# Mutating a minibinder against a streptococcal ImmA/IrrE metallo-endopeptidase

The target was an ImmA/IrrE family metallo-endopeptidase from Streptococcus.

Target sequence: MSELYTKIWKQAHQEIYSFIKMTKMKAEHYTFENYFNYIVEKNKIKVMSHHFENNLILGITMIDSLGTSISYESSNIETRQNFTKCHELGHLILKHNGGVFTELQKNHTPIEIEADFFASIIMAPDIVLLYKILYMKATYKQLIQDLKISNQALTIRLNYFLQTYSTKTKTEIHEIIDNYKRHTHSKNEITDLLNESKEFIIKNYQNILVDEAELIDYYTDNFDFFTNQDLPILSEKRIQKYIKQKHSKISTWAYYDKGNTIWYAWNTTKLSQEKAFKMVKSLHLLKQIKTSM

Starting binder sequence: MSEKIKELAKKAKELNKRISGDEENAEEVAEALAKWLESEPDSEESRERLKELVKLLFRPGFRDEKSHKEQEELINEAFRYKEER

Modelled complex:
Amino acid sequence: MSELYTKIWKQAHQEIYSFIKMTKMKAEHYTFENYFNYIVEKNKIKVMSHHFENNLILGITMIDSLGTSISYESSNIETRQNFTKCHELGHLILKHNGGVFTELQKNHTPIEIEADFFASIIMAPDIVLLYKILYMKATYKQLIQDLKISNQALTIRLNYFLQTYSTKTKTEIHEIIDNYKRHTHSKNEITDLLNESKEFIIKNYQNILVDEAELIDYYTDNFDFFTNQDLPILSEKRIQKYIKQKHSKISTWAYYDKGNTIWYAWNTTKLSQEKAFKMVKSLHLLKQIKTSM
Amino acid sequence: MSEKIKELAKKAKELNKRISGDEENAEEVAEALAKWLESEPDSEESRERLKELVKLLFRPGFRDEKSHKEQEELINEAFRYKEER
Repeated sequence: MSELYTKIWKQAHQEIYSFIKMTKMKAEHYTFENYFNYIVEKNKIKVMSHHFENNLILGITMIDSLGTSISYESSNIETRQNFTKCHELGHLILKHNGGVFTELQKNHTPIEIEADFFASIIMAPDIVLLYKILYMKATYKQLIQDLKISNQALTIRLNYFLQTYSTKTKTEIHEIIDNYKRHTHSKNEITDLLNESKEFIIKNYQNILVDEAELIDYYTDNFDFFTNQDLPILSEKRIQKYIKQKHSKISTWAYYDKGNTIWYAWNTTKLSQEKAFKMVKSLHLLKQIKTSM
Repeated sequence: MSEKIKELAKKAKELNKRISGDEENAEEVAEALAKWLESEPDSEESRERLKELVKLLFRPGFRDEKSHKEQEELINEAFRYKEER
């Protein structure tokens, strides 16, 4: 594997695994769109389309003091547009210098290759591929439909994915992918390879740490009420202090009953303190019912 | 430089000046468009000049859909001219 791919592989999985963990996204429902839309909203990215004759310009990313914009060629088929969106997002996430990036059909600069690697991984992350292939027993065609990825892009992605976790030759890996594409009855070599590698793939997922500030901001921005059952670190005084300092509209408090403490947070512009108290009390009662059963 | 290239460069200057209000930027766009149109079609030089043109065009006005569409139509007129060569 190239050093360039390994670098981007680490960066892309840090991003996407953080997102999956933070949002508790299920691998069976994964598409790039959830991550793309999250980043677009978080960074206030303007997403638009263009149509240039001859389709030379697949996509554009612009990053300046006024913000970030992404444009994609509207005449391209949906799976091409999907890849382009992830590619253009890669320029922002990988912190490429230059301010404006233009994706051409025949562009092999290192910056554009990095964005391609990023896009490939965001379209189909390692843990999602493992889950879908090994545990859901998805066919190649089902992966295309589920992940909204083209045939060519998925073949390339699977080649890099399997090479990362296998000592098999490139020729052997190509044959495994070709057999997987044909869905032959008596052979499932891709499943055998993944069974051998699954603990390593899972460990890579488990080892990714979610940024605490981002995790807290996600909860405060997206939920009017949550507890330390949703966000365990809410029970820590330093986290409560962070919320008070950064999110003035969010209040935190503790509900105590018979040695049990539930820390909770609520948006004071949406919920009264009294209503938030009733909500945490109801949650506590429901938990007691489940425990006594 | 051909009269058509001069015409397109003038259109690009006027459009970009209106969108950005920046005379120097508008002049840079006009020059970049002319250089791209003068370059050999389907060459590496042509691709690099197109990237520079796109960089200049989308800096000030790309974020507004109306301005984006106007720039788009200009570029497509330029593509049609370049193909005729």

All structures and binding changes described here were predicted by computation, not observed in experiments.

## E65S and N76T

In the binder's fourth helix, Glu65 grazed target Lys46, while Asn76 lay against target Glu53 and hydrogen-bonded to the backbone of His51 and Glu53. Predicted affinity after E65S and N76T was reduced, so the starting design remained the parent sequence.

The mutant could not be placed reliably on the target, leaving no contacts to interpret. Threonine may have been too short to replace the asparagine's hydrogen bonds, but the two mutations were not separated.

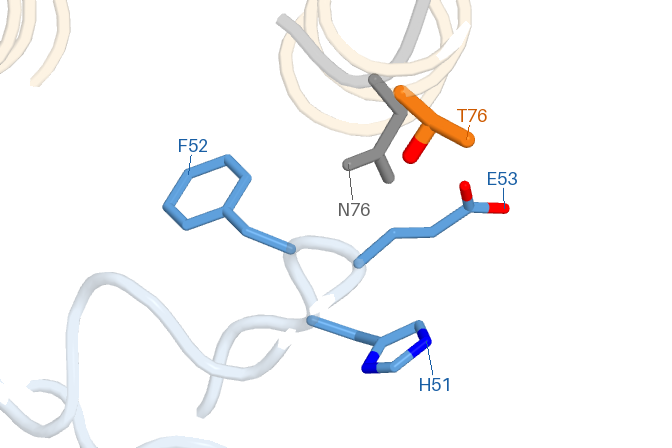
N76T is shown near target His51, Phe52 and Glu53, with the old side chain gray, the new one orange and target residues blue. Only one of the repeated predictions is pictured each time, with dashes for its possible hydrogen bonds; the text goes by what most predictions agree on, which may be fewer bonds.

## E72R and E83Q

Binder Glu72, in helix 4, rested against target His50, His51 and Phe52 and hydrogen-bonded to the His51 backbone. Binder Glu83 hydrogen-bonded to target Asn54. With E72R and E83Q present, the binder's hold was predicted to stay about the same, and neither was kept.

Gln83 preserved the bond to Asn54, whereas Arg72 only brushed His50. The contacts did not explain why that loss cost so little.

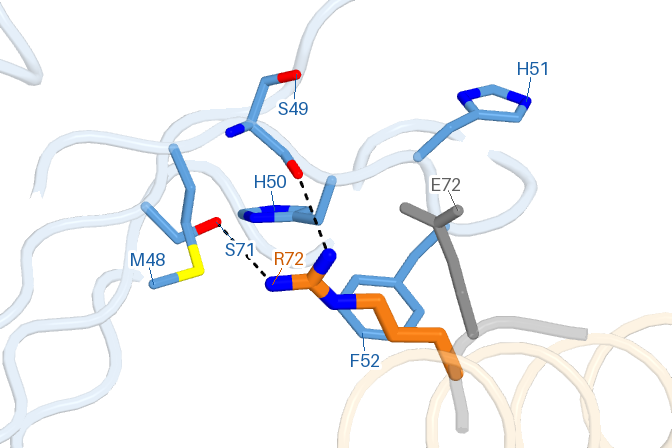
E72R is shown with target His50, His51 and Phe52.

## H68F

Binder His68, in helix 4, sat against target Met48 and hydrogen-bonded to the backbone of Ser49. With H68F in place, the binder far outperformed the parent sequence in predicted binding, and the mutation was carried forward.

Phe68 gave up the hydrogen bond but contacted both Met48 and His50, while binder Arg63 lost contact with target Met62. A nonpolar ring probably suited the methionine and the neighboring histidine ring better, and it costs less to remove from water. Good packing can be worth more than a hydrogen bond.

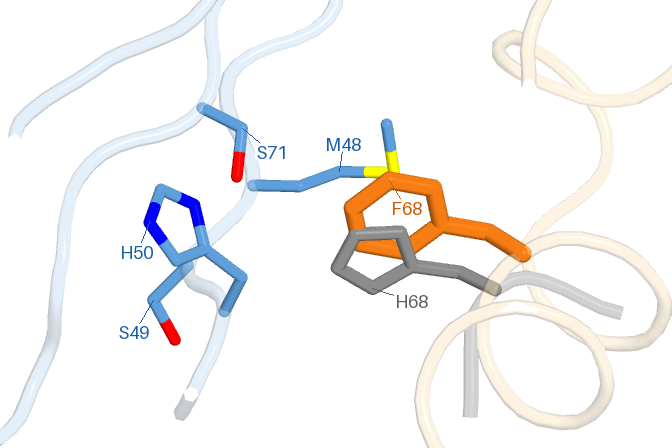
H68F is shown with target Met48, Ser49, His50 and Ser71.

## R63V and N76L

In the new parent sequence, loop residue Arg63 contacted target Leu66 and hydrogen-bonded to Ser69. Binder Asn76 retained its backbone bonds and lay against target Phe52 and Glu53. The mutant carrying R63V and N76L was predicted to be a far looser binder than the parent sequence and was dropped.

Val63 only skimmed target Lys46 and Ser69. Leu76 still met Phe52 and Glu53, but without hydrogen bonds. Binder Arg47 and Phe79 also lost contact with target Leu104 and Phe52, respectively. Removing polar anchors at two sites was a plausible cause.

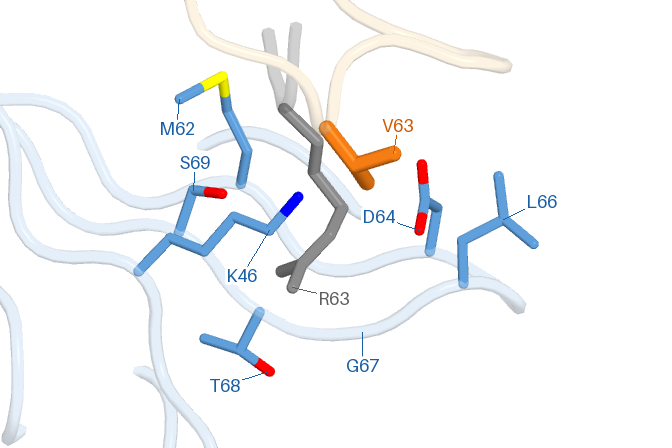
R63V is shown with target Lys46, Asp64, Leu66 and Ser69.

## R59F and R63I

Binder Arg59, in helix 3, had no lasting contact with the target, whereas Arg63 engaged target Leu66 and Ser69. Computed affinity after R59F and R63I was reduced, and the parent sequence stood.

Phe59 found no stable partner either, Ile63 merely grazed target Lys46, and binder Phe79 lost target Phe52. Like valine, isoleucine lacks arginine's reach and hydrogen-bonding groups, which suggested that position 63 needed them, although neither substitution was tested alone.

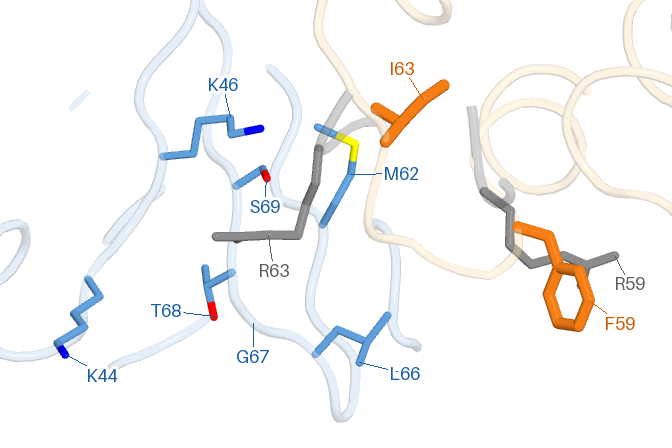
R63I and R59F are shown with target Lys46, Met62, Leu66 and Ser69.

## L50I and F68H

Binder Leu50, in helix 3, touched target Leu56 and Ile57, and binder Phe68 touched Met48 and His50. With L50I and F68H present, the binder's hold was expected to loosen, so both were discarded.

Ile50 kept Leu56 and exchanged Ile57 for target Leu104. His68 contacted only Met48. Since H68F alone had helped so much, reversing it was the likelier cause, and the effect of L50I remained unclear.

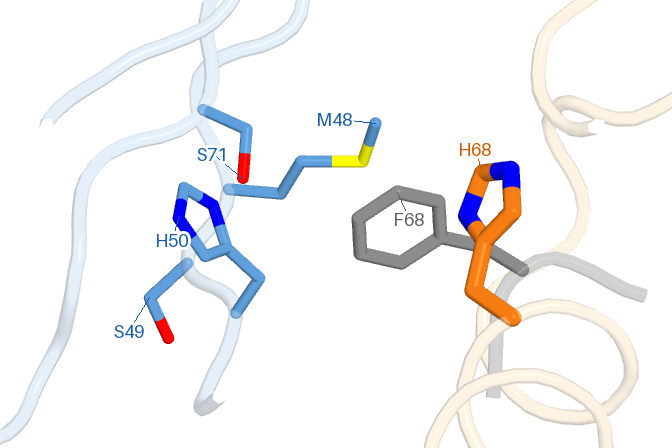
F68H is shown with target Met48, Ser49, His50 and Ser71.

## R80N

Binder Arg80, in helix 4, lay against target Glu53 and formed a salt bridge with it. With R80N in place, the binder roughly matched the parent sequence in predicted binding, and Arg80 was retained.

The shorter, neutral Asn80 hardly reached Glu53. The salt bridge apparently added little, perhaps because pairing the charges only just repaid the cost of taking them from water.

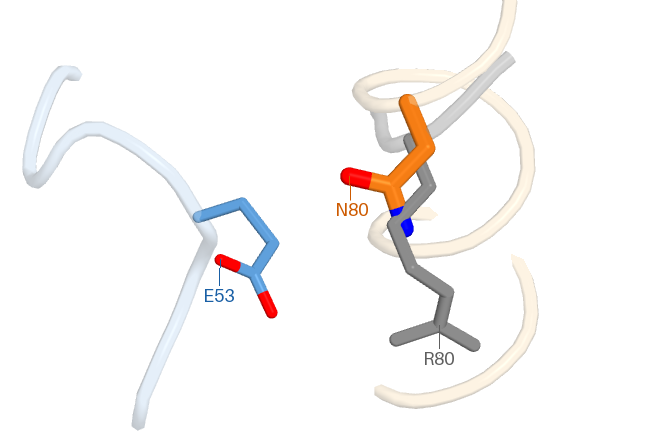
R80N is shown beside target Glu53.

## K51Y and E72H

Binder Lys51, in helix 3, leaned on target Leu104. Binder Glu72 contacted target His50 and Phe52 and bonded to the His51 backbone. Together, K51Y and E72H gave a far looser modelled binder than the parent sequence and were not kept.

Tyr51 touched target Thr102 as well as Leu104, and His72 kept the backbone bond while contacting His50, His51 and Phe52. Nothing in these contacts accounted for the decline. Touching more of the target does not ensure a better fit.

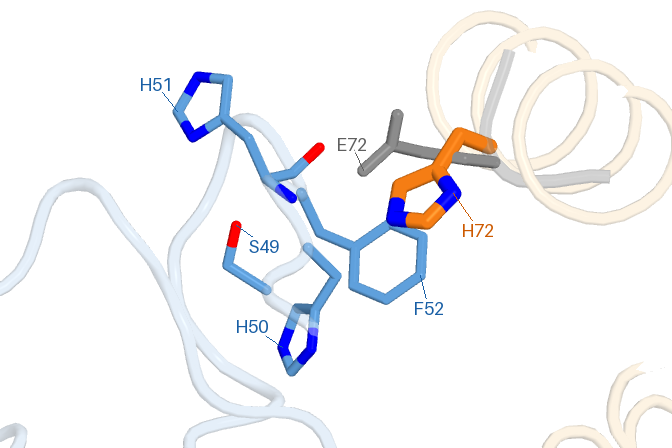
E72H is shown with target Ser49, His50, His51 and Phe52.

## N76E

Binder Asn76 bonded to the backbone of target His51 and Glu53 while resting against Phe52 and Glu53. Predicted affinity after N76E was sharply reduced, and the asparagine stayed.

Glu76 kept only the Glu53 backbone bond and put a negative charge close to that acidic residue. Binder Arg80 also lost its salt bridge to Glu53. An amide can both donate and accept hydrogen bonds, whereas a carboxylate only accepts, so the missing donor and charge repulsion probably both contributed.

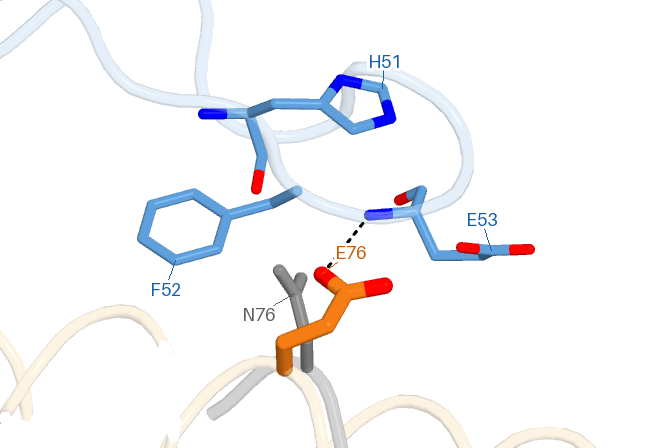
N76E is shown with target His51, Phe52 and Glu53.

## K51R and R80K

Binder Lys51 contacted target Leu104, and binder Arg80 paired with target Glu53. With K51R and R80K present, the predicted hold remained about level, and the parent sequence was unchanged.

Arg51 still met Leu104, and Lys80 touched Glu53 without a salt bridge. Binder Arg47 and Phe79 gained contacts with target Lys106 and Ile57, respectively. Both mutations preserved a long, flexible, positive side chain, which likely explained the tolerance.

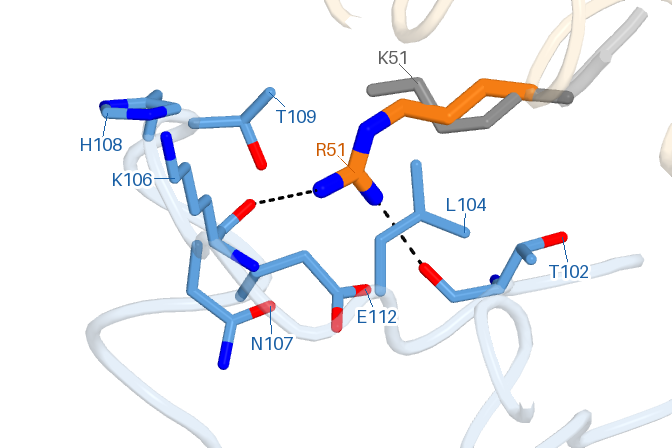
K51R is shown with target Thr102, Leu104 and Lys106.

## F62N and N76D

Binder Phe62, in the loop before helix 4, nestled against target Met48, Met62 and Ser69, while Asn76 held the target backbone at His51 and Glu53. With F62N and N76D in place, the binder fell far short of the parent sequence in predicted binding and was set aside.

Asn62 made no persistent contact, though binder Arg63 gained target Met62. Asp76 kept the Glu53 bond, lost the His51 bond and brought like charges together. The resemblance to N76E suggested that an acid was unsuitable here, but F62N may have shared the cost.

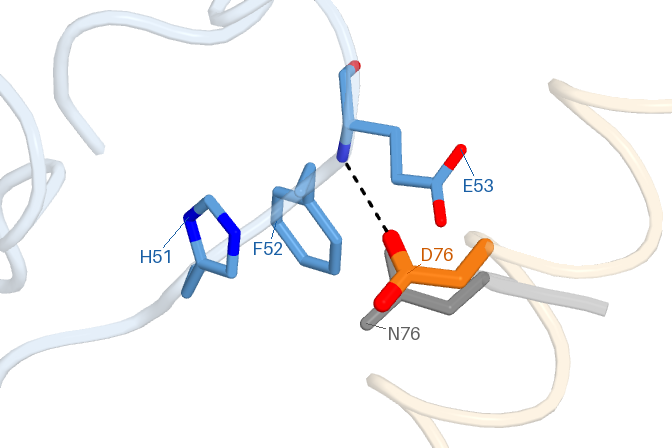
N76D is shown with target His51, Phe52 and Glu53.

## E65W and E83S

At opposite ends of helix 4, binder Glu65 grazed target Lys46 and Met48, and Glu83 now only brushed target Asn54. The mutant with E65W and E83S was predicted to bind about as tightly as the parent sequence and was not adopted.

Trp65 settled against Met48, and Ser83 remained marginal. Binder Arg47 and Phe79 again picked up target Lys106 and Ile57. Both mutated positions seemed too peripheral to matter much.

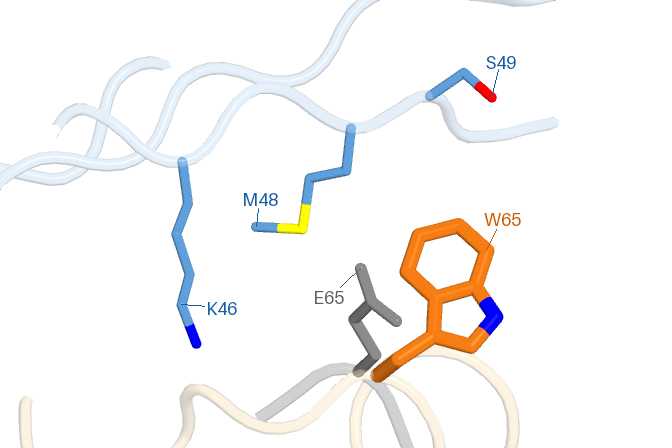
E65W is shown with target Lys46, Met48 and Ser49.

## K51I and F62Q

Binder Lys51 touched target Leu104, and binder Phe62 covered target Met48, Met62 and Ser69. Modelled affinity after K51I and F62Q was reduced, so neither was carried forward.

Ile51 maintained the Leu104 contact, but Gln62 only skimmed Met62. Losing the ring's packing against the methionines, with no new contact in return, was a reasonable explanation, though K51I could not be excluded.

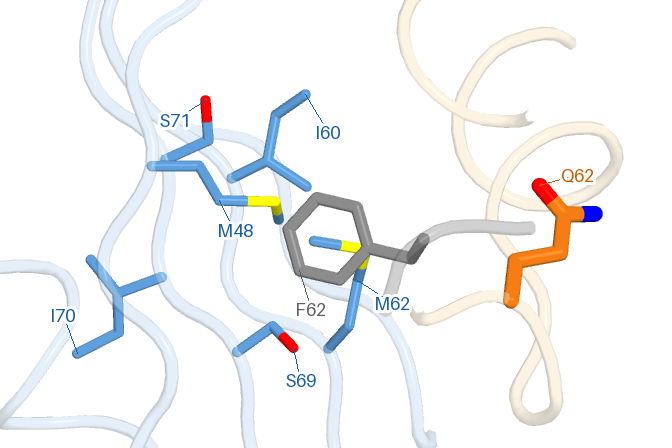
F62Q is shown with target Met48, Ile60, Met62 and Ser69.

## R59G and F79I

Binder Arg59 had no regular partner, while Phe79, in helix 4, contacted target Phe52 and Asn54. With R59G and F79I present, the binder's hold was predicted to tighten, and this mutant became the parent sequence.

Gly59 lightly touched target Asp64 and Val100. Ile79 kept Phe52 and traded Asn54 for Glu53 and Leu56. A branched aliphatic side chain may have fitted this partly hydrophobic target loop better, or glycine may have eased the turn out of helix 3. Neither mutation could be credited alone.

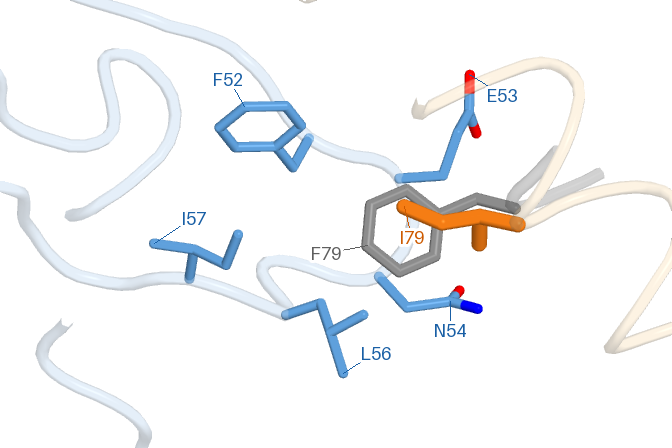
F79I is shown with target Phe52, Glu53, Asn54 and Leu56.

## V54Q and P60Y

Binder Val54, in helix 3, sat against the target strand residues Ile60 and Thr102, and binder Pro60, in the loop, grazed target Asp64. With V54Q and P60Y in place, the binder was computed to underperform the parent sequence by a wide margin, and both were dropped.

Gln54 contacted target Ile57 and hydrogen-bonded to Thr102 but lost Ile60, while Tyr60 still only grazed Asp64. Binder Arg47, Leu50 and Lys51 lost target Leu104, Ile57 and Thr102, respectively. The longer polar side chain probably unsettled the helix's fit, although removing proline may also have altered the loop.

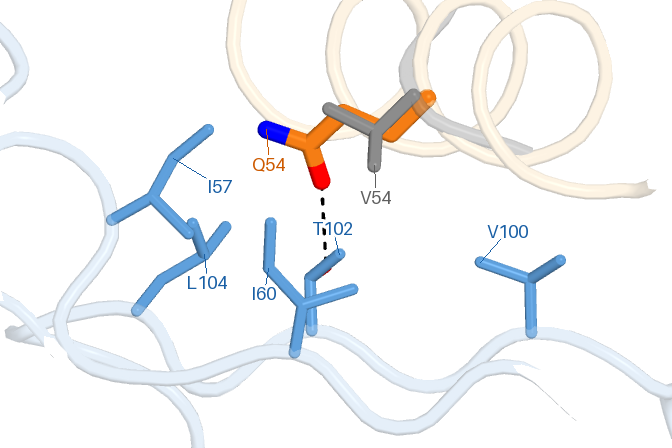
V54Q is shown with target Ile57, Ile60, Thr102 and Leu104.

## G61P and F62K

In the binder's loop, Gly61 brushed target Asp64, and Phe62 lay against target Met48, Met62 and Ser69. Together, G61P and F62K gave a tighter predicted binder than the parent sequence, and both were kept.

Pro61 rested against target Asp64 and Leu66, which Lys62 touched only lightly. Phe62 was therefore dispensable in this setting, despite the earlier setbacks when it was replaced. Proline may have compensated by stiffening the loop and adding contact, and lysine's charge may have suited Asp64, but their effects were not isolated.

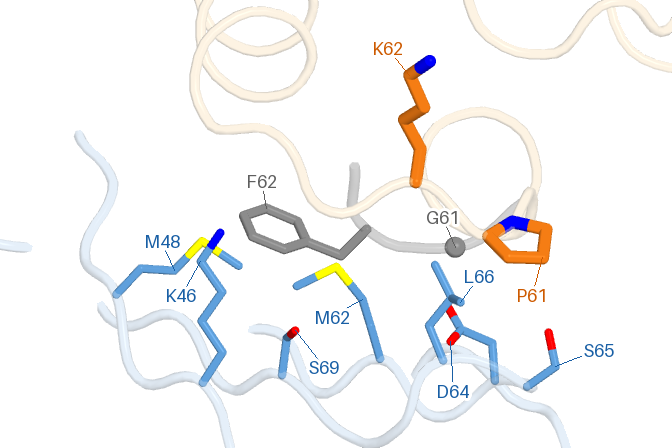
F62K and G61P are shown with target Met48, Met62, Asp64 and Leu66.

## The combination of R59G, G61P, F62K, H68F and F79I

The best design carried these five mutations. It was predicted to bind far better than the start, with a confidently modelled interface.

Final binder sequence: MSEKIKELAKKAKELNKRISGDEENAEEVAEALAKWLESEPDSEESRERLKELVKLLFGPPKRDEKSFKEQEELINEAIRYKEER

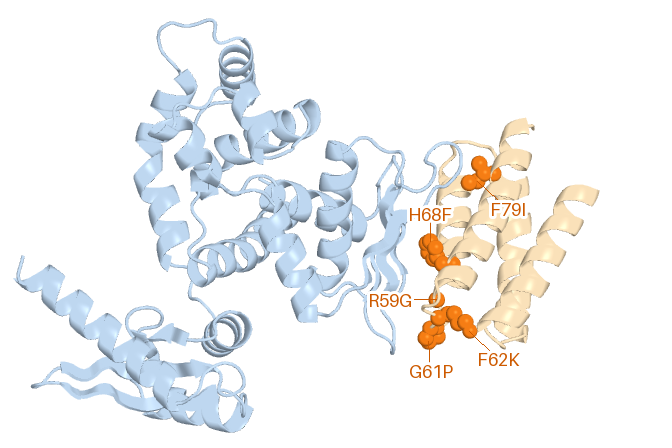
The final complex is shown with the target pale blue, the binder pale orange and the side chains that differ from the start as orange spheres.

## What this target wants from a binder

Along binder helix 4, the predictions favored nonpolar packing around a neutral hydrogen-bonding anchor. The clearest evidence, from single mutations, supported Phe68 against target Met48 and His50, and Asn76 on the backbone of target His51 and Glu53. Binder Ile75 covered target Phe52, and Ile79 met Glu53 and Leu56. The charged residues at binder positions 65, 80 and 83 appeared replaceable, while results at 51 and 72 were mixed.

On helix 3, the favored design placed hydrophobic Leu50 against target Leu56, Ile57 and Leu104, compact Val54 against Ile60 and Thr102, and Phe58, which was never varied, against Met62. In the following binder loop, the predictions favored Pro61 together with Lys62, and a long, polar Arg63, which finally formed a salt bridge with target Asp64 and hydrogen bonds with Lys46, Gly67 and Ser69.

The predictions argued most directly against histidine at binder position 68 and an acid at 76, where every mutant lacking asparagine fared worse. Less certainly, because the mutations came in pairs, they disfavored branched nonpolar residues at 63, glutamine at 54, Tyr51 combined with His72, and removing Phe62 without a compensating change in the loop.